Nanobody substitutions against a PepSY domain-containing protein

The binder covers a patch of a PepSY domain-containing protein made of a helical face, neighbouring loops and the edge of a strand. Methionines and glutamines offer packing surfaces on one side, while an aspartate and several lysines give the other side a charged character.

Target sequence: MKLTPLLLLIPLLSGAALADPQCTQADKSKWMSEADAQQQIKAMGYDIKKFKVTKTNCYEIYGWDKEKRKVEIYFDPTDLKKVKEEIDE

Starting nanobody (VHH) sequence: QVQLQESGGGLVQAGGSLRLSCAASGFTNGDYLTGWYRQAPGKEREFVAWIMIAGIKRYADSVKGRFTISRDNAKNTVYLQMNSLKPEDTAVYYCARKDLMQVDRELYWGQGTQVTVSS

Backbone model:
């Protein structure tokens, strides 16, 4: 049995902290526009420093929450469900 | 405890109109997506429309131009105005809510209201 292609592979624990989460497999025609997404995210109380689209189909922000904490958040672009959130407390 | 209560369903002829209401109670303060799904007999439940706190709305392609979602914050109620109804709109319509501030939060569901469109 050849194990060589393993890795590519199956990184057990490793990658989780370094990899962006996967947010959606939906076609981009079902995504909120970047403008609408940012309008809604601001209405939720976030102050957006950076907004970007990830290779894993997320809307990602860096910014501040209602409590002025620095946040990094990955949103599903179809409905803005938070997929992953890190808060600098 | 949270509750979503639908009303406004019924029997209507094709081409007619209905307005569904979804009254929410017991929810904590937060930013919710509120919307409507429907399920016809023998089919999967499907998305119809939703509205967010910023007023951004989305519709399924099958209902665009015929259905309008809106809300009355004072009554904590979301409405679905359904015009130009077709027999294929016949389904149980469910109100649903999702808390957008929580990671991996599940949808809250109402009990459903029947809409029947006769030809």

Numbering runs sequentially along each chain and follows no antibody scheme. Every structure and binding effect here is a computer prediction, not a measurement. Each candidate is built from and compared with the reference, the best design so far, which at first is the starting nanobody.

1. Q: What does K57T, in CDR2, do?

A: The candidate is level with the reference by the score. Neither lysine nor the shorter, uncharged threonine keeps a lasting contact with the target, which probably explains why the charge matters little. The reference keeps K57.

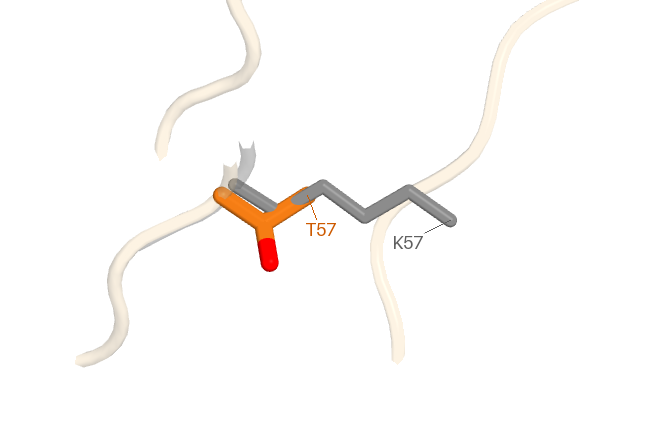
K57T is shown with no target residue near enough to draw; in the close-ups, old side chains are gray, new ones orange and target residues blue. These views use one predicted model apiece and draw its polar contacts as dashes; only those that persist from model to model count as bonds in the text.

2. Q: How does D31R/K98W, spanning CDR1 and CDR3, fare?

A: It is less likely to bind, by the model. In the reference, binder D31 rests against target M44, and binder K98 forms a salt bridge with target D79. The candidate cannot be placed reliably. Tryptophan cannot supply that charge pairing, a plausible cost, but the two substitutions are not tested apart.

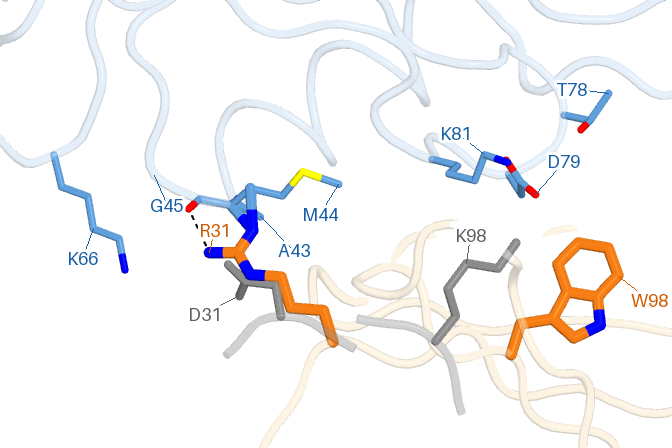
D31R/K98W is shown with target residues including M44, D79 and K81.

3. Q: What follows from A54H in CDR2?

A: By the score, the candidate is inferior. Binder A54 sits against Q40 of the target helix and hydrogen-bonds to it through its backbone. With histidine the binding arrangement is uncertain; a ring may be too bulky where the loop approaches so closely.

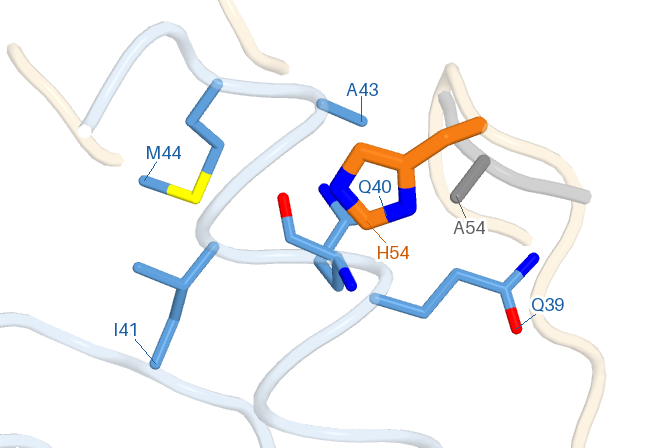
A54H is laid onto the reference pose beside target Q39, Q40, A43 and M44.

4. Q: What is the effect of W50V in CDR2?

A: The model makes binding less likely. Binder W50 lies against target M32 and D79, and the valine variant has no dependable placement. A small branched side chain probably cannot cover the surface that the broad tryptophan ring does.

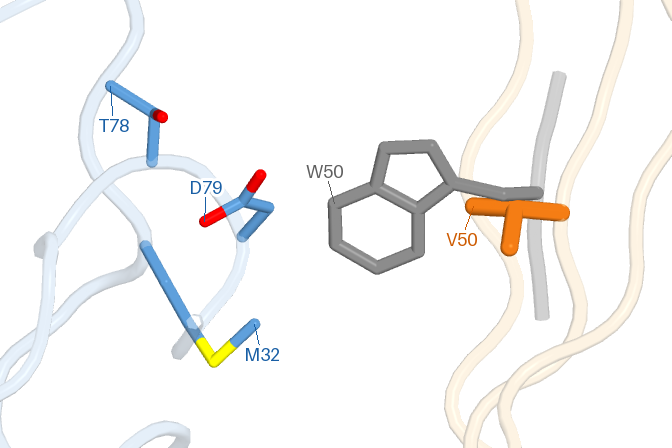
W50V appears with target M32, T78 and D79.

5. Q: How does L33Y, in CDR1, compare?

A: It is inferior by the score. Binder L33 touches target D79, whereas the model cannot settle how the tyrosine variant sits. The longer, rigid side chain may fit poorly beside this target loop.

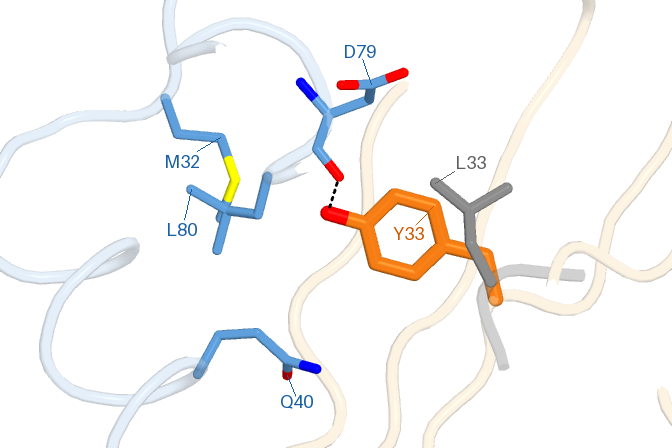
L33Y is drawn with target M32, Q40, D79 and L80.

6. Q: What happens with M52Y in CDR2?

A: Binding becomes less likely, by the model. Binder M52 nestles among target M32, Q40, D79 and L80, where helix and loops meet. No trustworthy arrangement emerges with tyrosine. One possible reason is that its hydroxyl would be buried in a partly nonpolar hollow without a good hydrogen-bond partner.

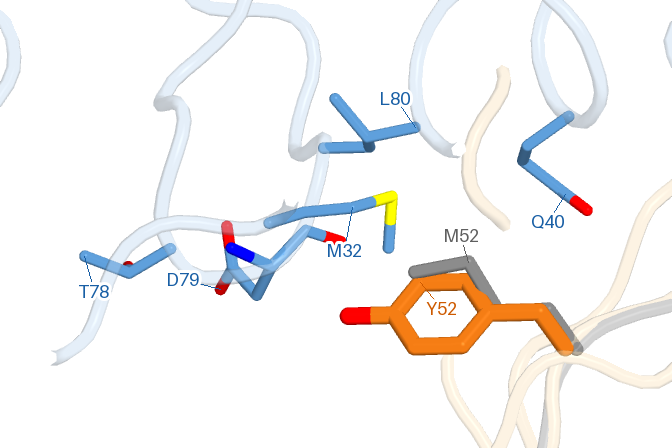
M52Y is shown among target M32, Q40, T78, D79 and L80.

7. Q: What does D31F/A54S, in CDR1 and CDR2, bring?

A: The score rates it inferior. Binder D31 and A54 meet the target helix at M44 and Q40 respectively. Both replacements are larger, one nonpolar and one polar, but the candidate's position on the target is unclear, and neither can be blamed alone.

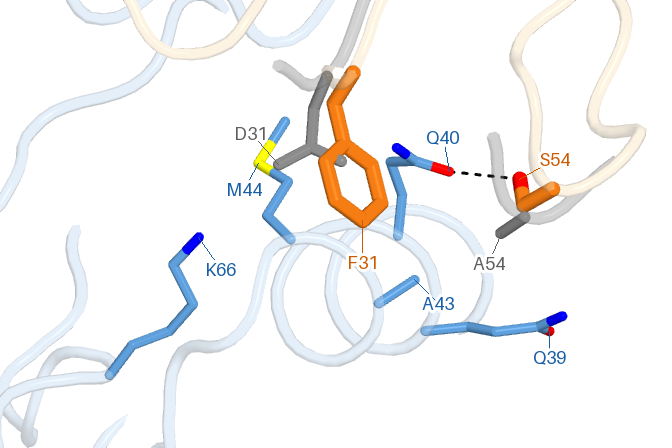
D31F/A54S appears with target Q39, Q40, A43, M44 and K66.

8. Q: How does M52F, in CDR2, fare?

A: It is far more likely to bind, by the model, and becomes the reference. Binder F52 meets the same target residues as methionine: M32, Q40, D79 and L80. Nearby, binder I53 gains a backbone hydrogen bond to target Q40 and binder A54 reaches target Q39, while packing is lost between binder L33 and target D79 and between binder W50 and target M32. A rigid, nonpolar ring probably fills the hollow better and seats CDR2 against the helix. The contrast with tyrosine points to the hydroxyl as that candidate's problem.

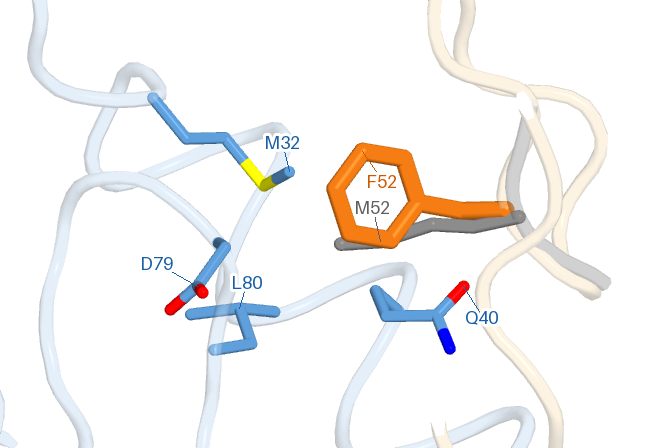
M52F is shown among target M32, Q40, D79 and L80.

9. Q: What comes of F52K/I56Q, both in CDR2?

A: The candidate is far inferior by the score. In the reference, binder F52 occupies its hollow and binder I56 lies across target M32, D36, Q39 and Q40. The variant finds no reliable seat. Trading two nonpolar side chains for a charged and a polar one likely spoils this packing, though their separate shares are unknown.

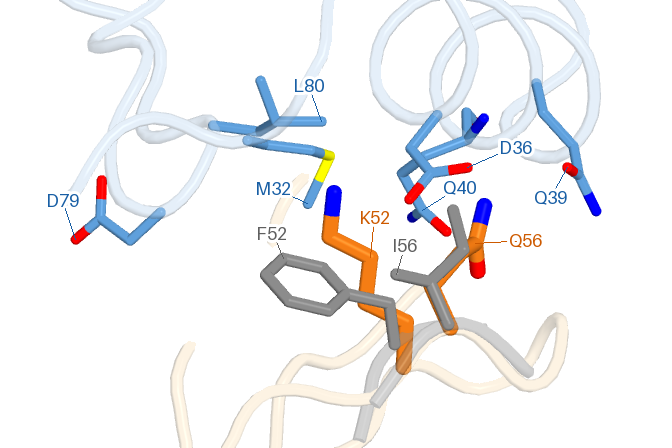
F52K/I56Q is laid onto the reference pose with target M32, D36, Q39, Q40, D79 and L80.

10. Q: What does Q102D, in CDR3, do?

A: By the model, binding is much less likely. Binder Q102 only grazes target K82, and the aspartate variant cannot be positioned with confidence. An acid near a lysine might seem attractive, and so faint a contact leaves the large loss unexplained.

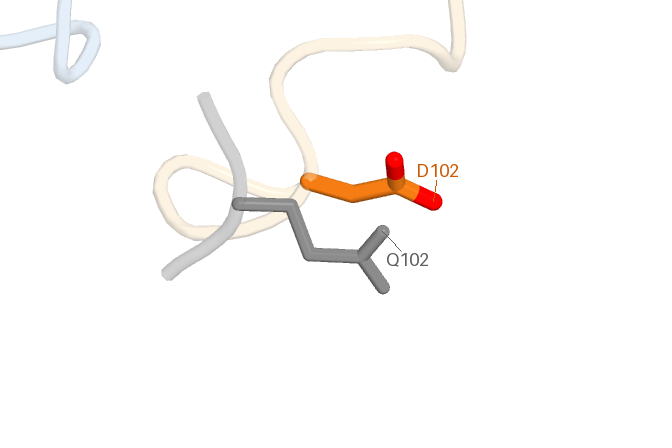
Q102D is shown with no target residue close enough to draw.

11. Q: How does L33F/L100E, in CDR1 and CDR3, compare?

A: It is greatly inferior by the score. In this reference, binder L33 merely brushes target D79, and binder L100 lightly touches target Q40, M44 and D79 through K82. The candidate's binding geometry is unresolved. Glutamate may be unwelcome near an aspartate and nonpolar side chains, but this pair alone cannot establish that.

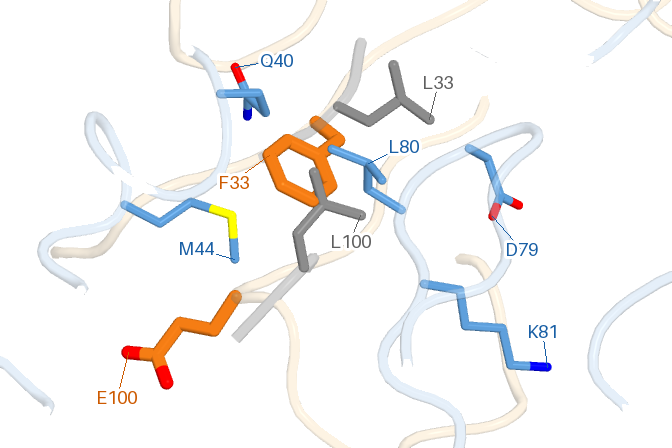
L33F/L100E appears with target Q40, M44, D79, L80 and K81.

12. Q: What does L33F do on its own?

A: It is inferior by the score. Like leucine, the phenylalanine only skims target D79, so the contacts give no clear reason. Both aromatic residues tried here trail leucine. The drop is smaller than for L33F/L100E, suggesting that L100E adds a cost in that pair.

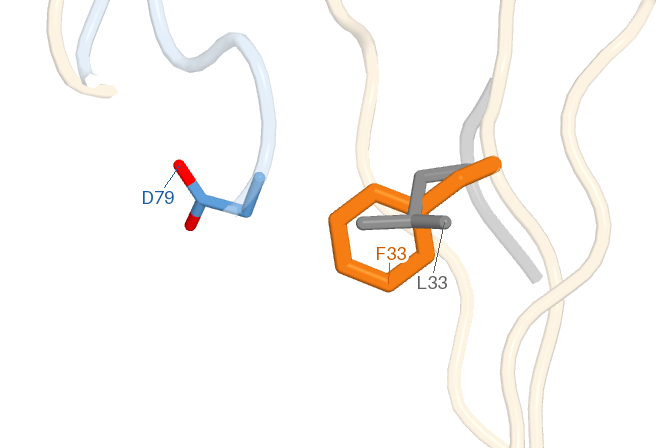
L33F is drawn beside target D79.

13. Q: What is the effect of K98R in CDR3?

A: The candidate is far superior by the score and becomes the reference, carrying M52F with it. Binder R98 keeps the salt bridge to target D79 and also leans against target K81, despite their like charges. Binder V103 gains contact with target K84 and E85, and binder D104 regains the salt bridge to target K81 seen at the start. Arginine's longer reach and flat charged group may let it pair and pack at once, steadying CDR3.

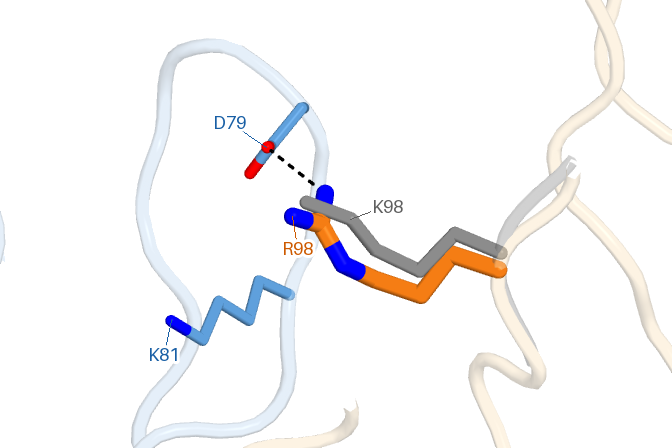
K98R is shown with target D79 and K81.

14. Q: What happens with V103W in CDR3?

A: The model rates it far less likely to bind. Binder V103 touches target K82, K84 and E85, while tryptophan retains only K82. The larger side chain loses the contacts along the target strand, perhaps because it cannot tuck in as valine does.

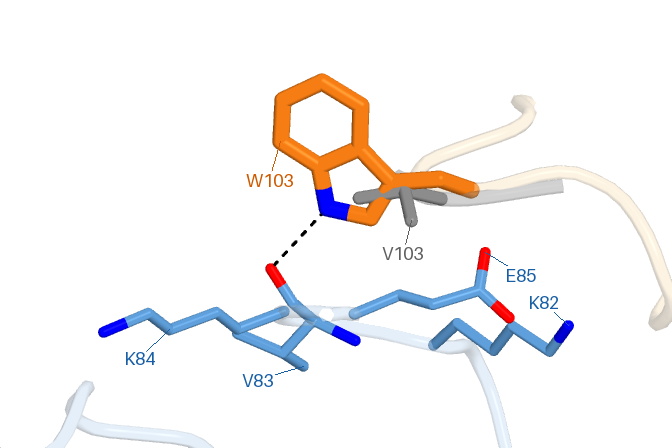
V103W appears beside target K82, V83, K84 and E85.

15. Q: How does Q102D fare now that the binder carries R98?

A: It is inferior by the score. Glutamine and aspartate both make only glancing contact with target K82, and no salt bridge appears. The contacts again offer no explanation, but the direction is the same in both backgrounds.

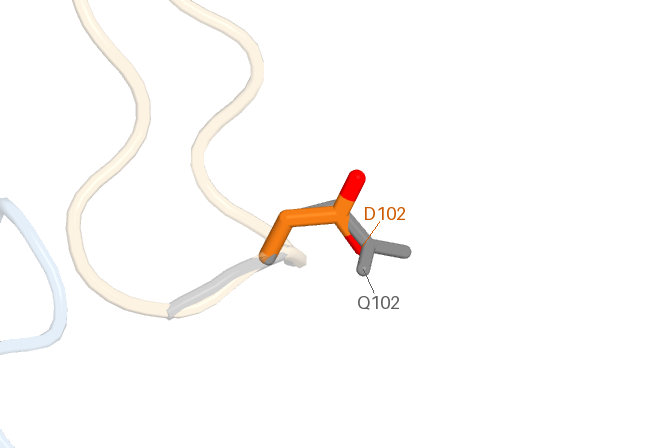
Q102D is shown without target residues, none being near enough to draw.

16. Q: What follows from D31L in CDR1?

A: Binding is less likely, by the model. Leucine rests on target M44 just as aspartate does. Binder I53 gains packing against target Q40, but binder I56, L100 and V103 lose theirs against target Q40, M44 and K84 respectively. Although leucine suits a methionine neighbour chemically, it may shift the binder at the expense of other contacts.

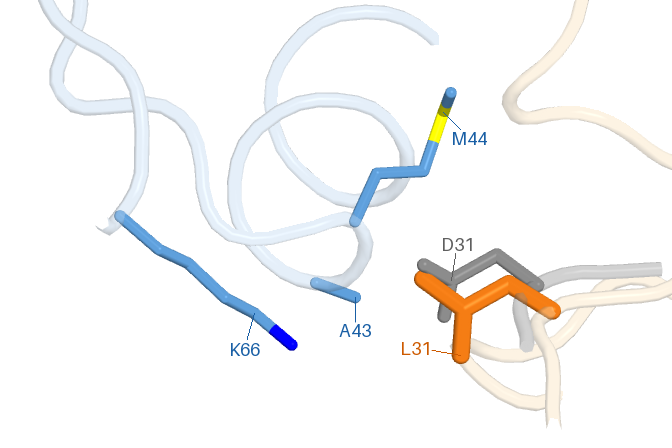
D31L is drawn with target A43, M44 and K66.

17. Q: What does N29I/R105G, in CDR1 and CDR3, bring?

A: The candidate is superior by the score, and both substitutions pass into the reference. Binder position 29 has no persistent target contact before or after, and position 105 only brushes target K81 either way. Binder D31 loses its packing with target M44, and binder D104 its salt bridge with target K81. These contacts do not explain the gain. Less charge repulsion or a change in loop shape is possible, but neither substitution can take the credit alone.

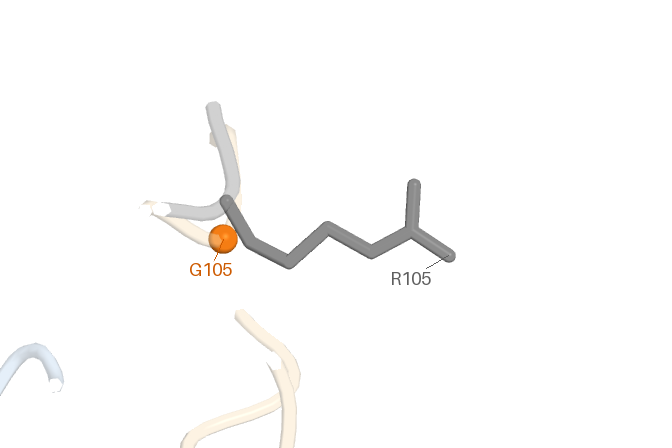
R105G is shown with no target residue within drawing range.

18. Q: How does I56Y/G105K, in CDR2 and CDR3, compare?

A: It is much less likely to bind, by the model. Binder I56 spans target D36, Q39 and Q40, but tyrosine keeps only D36, and binder A54 loses its packing with target Q39. Binder K105, like glycine, hardly meets target K81. A poorer fit along the helix is a plausible cause, though the added positive charge may also contribute.

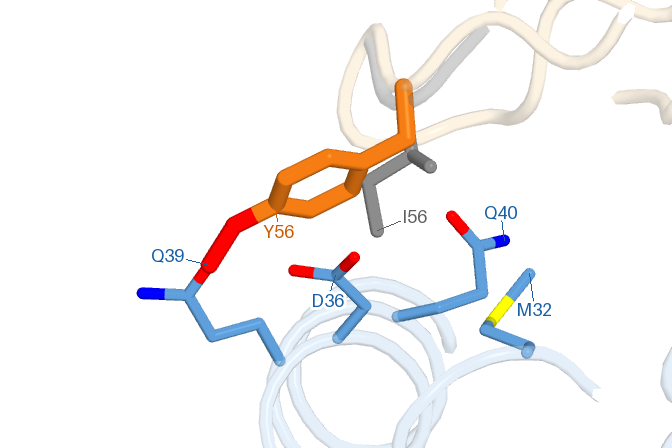
I56Y appears with target M32, D36, Q39 and Q40.

19. Q: What does A54L, in CDR2, do?

A: By the score, it is far inferior. The backbone hydrogen bond to target Q40 survives, but packing moves from target Q39 and Q40 to Q39 and A43, and binder I56 loses its contact with target Q39. As with histidine, extra bulk probably disturbs the close fit of loop against helix.

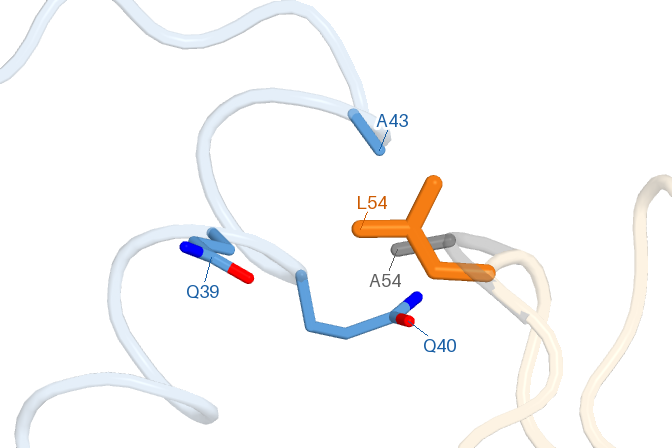
A54L is shown beside target Q39, Q40 and A43.

The best design in the series carries N29I/M52F/K98R/R105G. By the model, it is far more likely to bind than the starting nanobody, and its interface is predicted with confidence.

Final sequence: QVQLQESGGGLVQAGGSLRLSCAASGFTIGDYLTGWYRQAPGKEREFVAWIFIAGIKRYADSVKGRFTISRDNAKNTVYLQMNSLKPEDTAVYYCARRDLMQVDGELYWGQGTQVTVSS

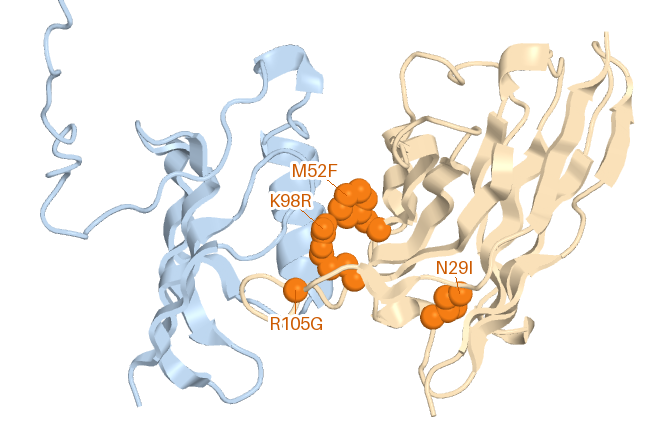
The whole final complex is shown with the target pale blue, the binder pale orange and the side chains that differ from the start as orange spheres.

Against this target, the predictions favor a CDR2 that fits closely along the helix. Binder position 52 does best with phenylalanine, a nonpolar ring among target M32, Q40, D79 and L80. The backbones of binder I53 and A54 hydrogen-bond to target Q40, with a small side chain preferred at 54 and aliphatic I56 lying across the helix. Binder R58 and framework D61 add polar contacts to target K30, although neither is tested by substitution.

In CDR3, the predictions favor arginine at binder position 98, paired with target D79 and resting on target K81. Nonpolar binder L100 and M101 cover target M44, with M101 also reaching target Y46. Compact binder V103 lies against target K82, which also forms hydrogen bonds with the backbones of binder M101 and D104.

The binder changes to avoid, by the model, are tyrosine at 52, bulk at 54 or 103, aromatic rings at 33, valine at 50, leucine at 31 and aspartate at 102. Charged residues at 52 or 100, glutamine or tyrosine at 56, and loss of the positive charge at 98 also look unfavorable, though that evidence comes only from paired substitutions.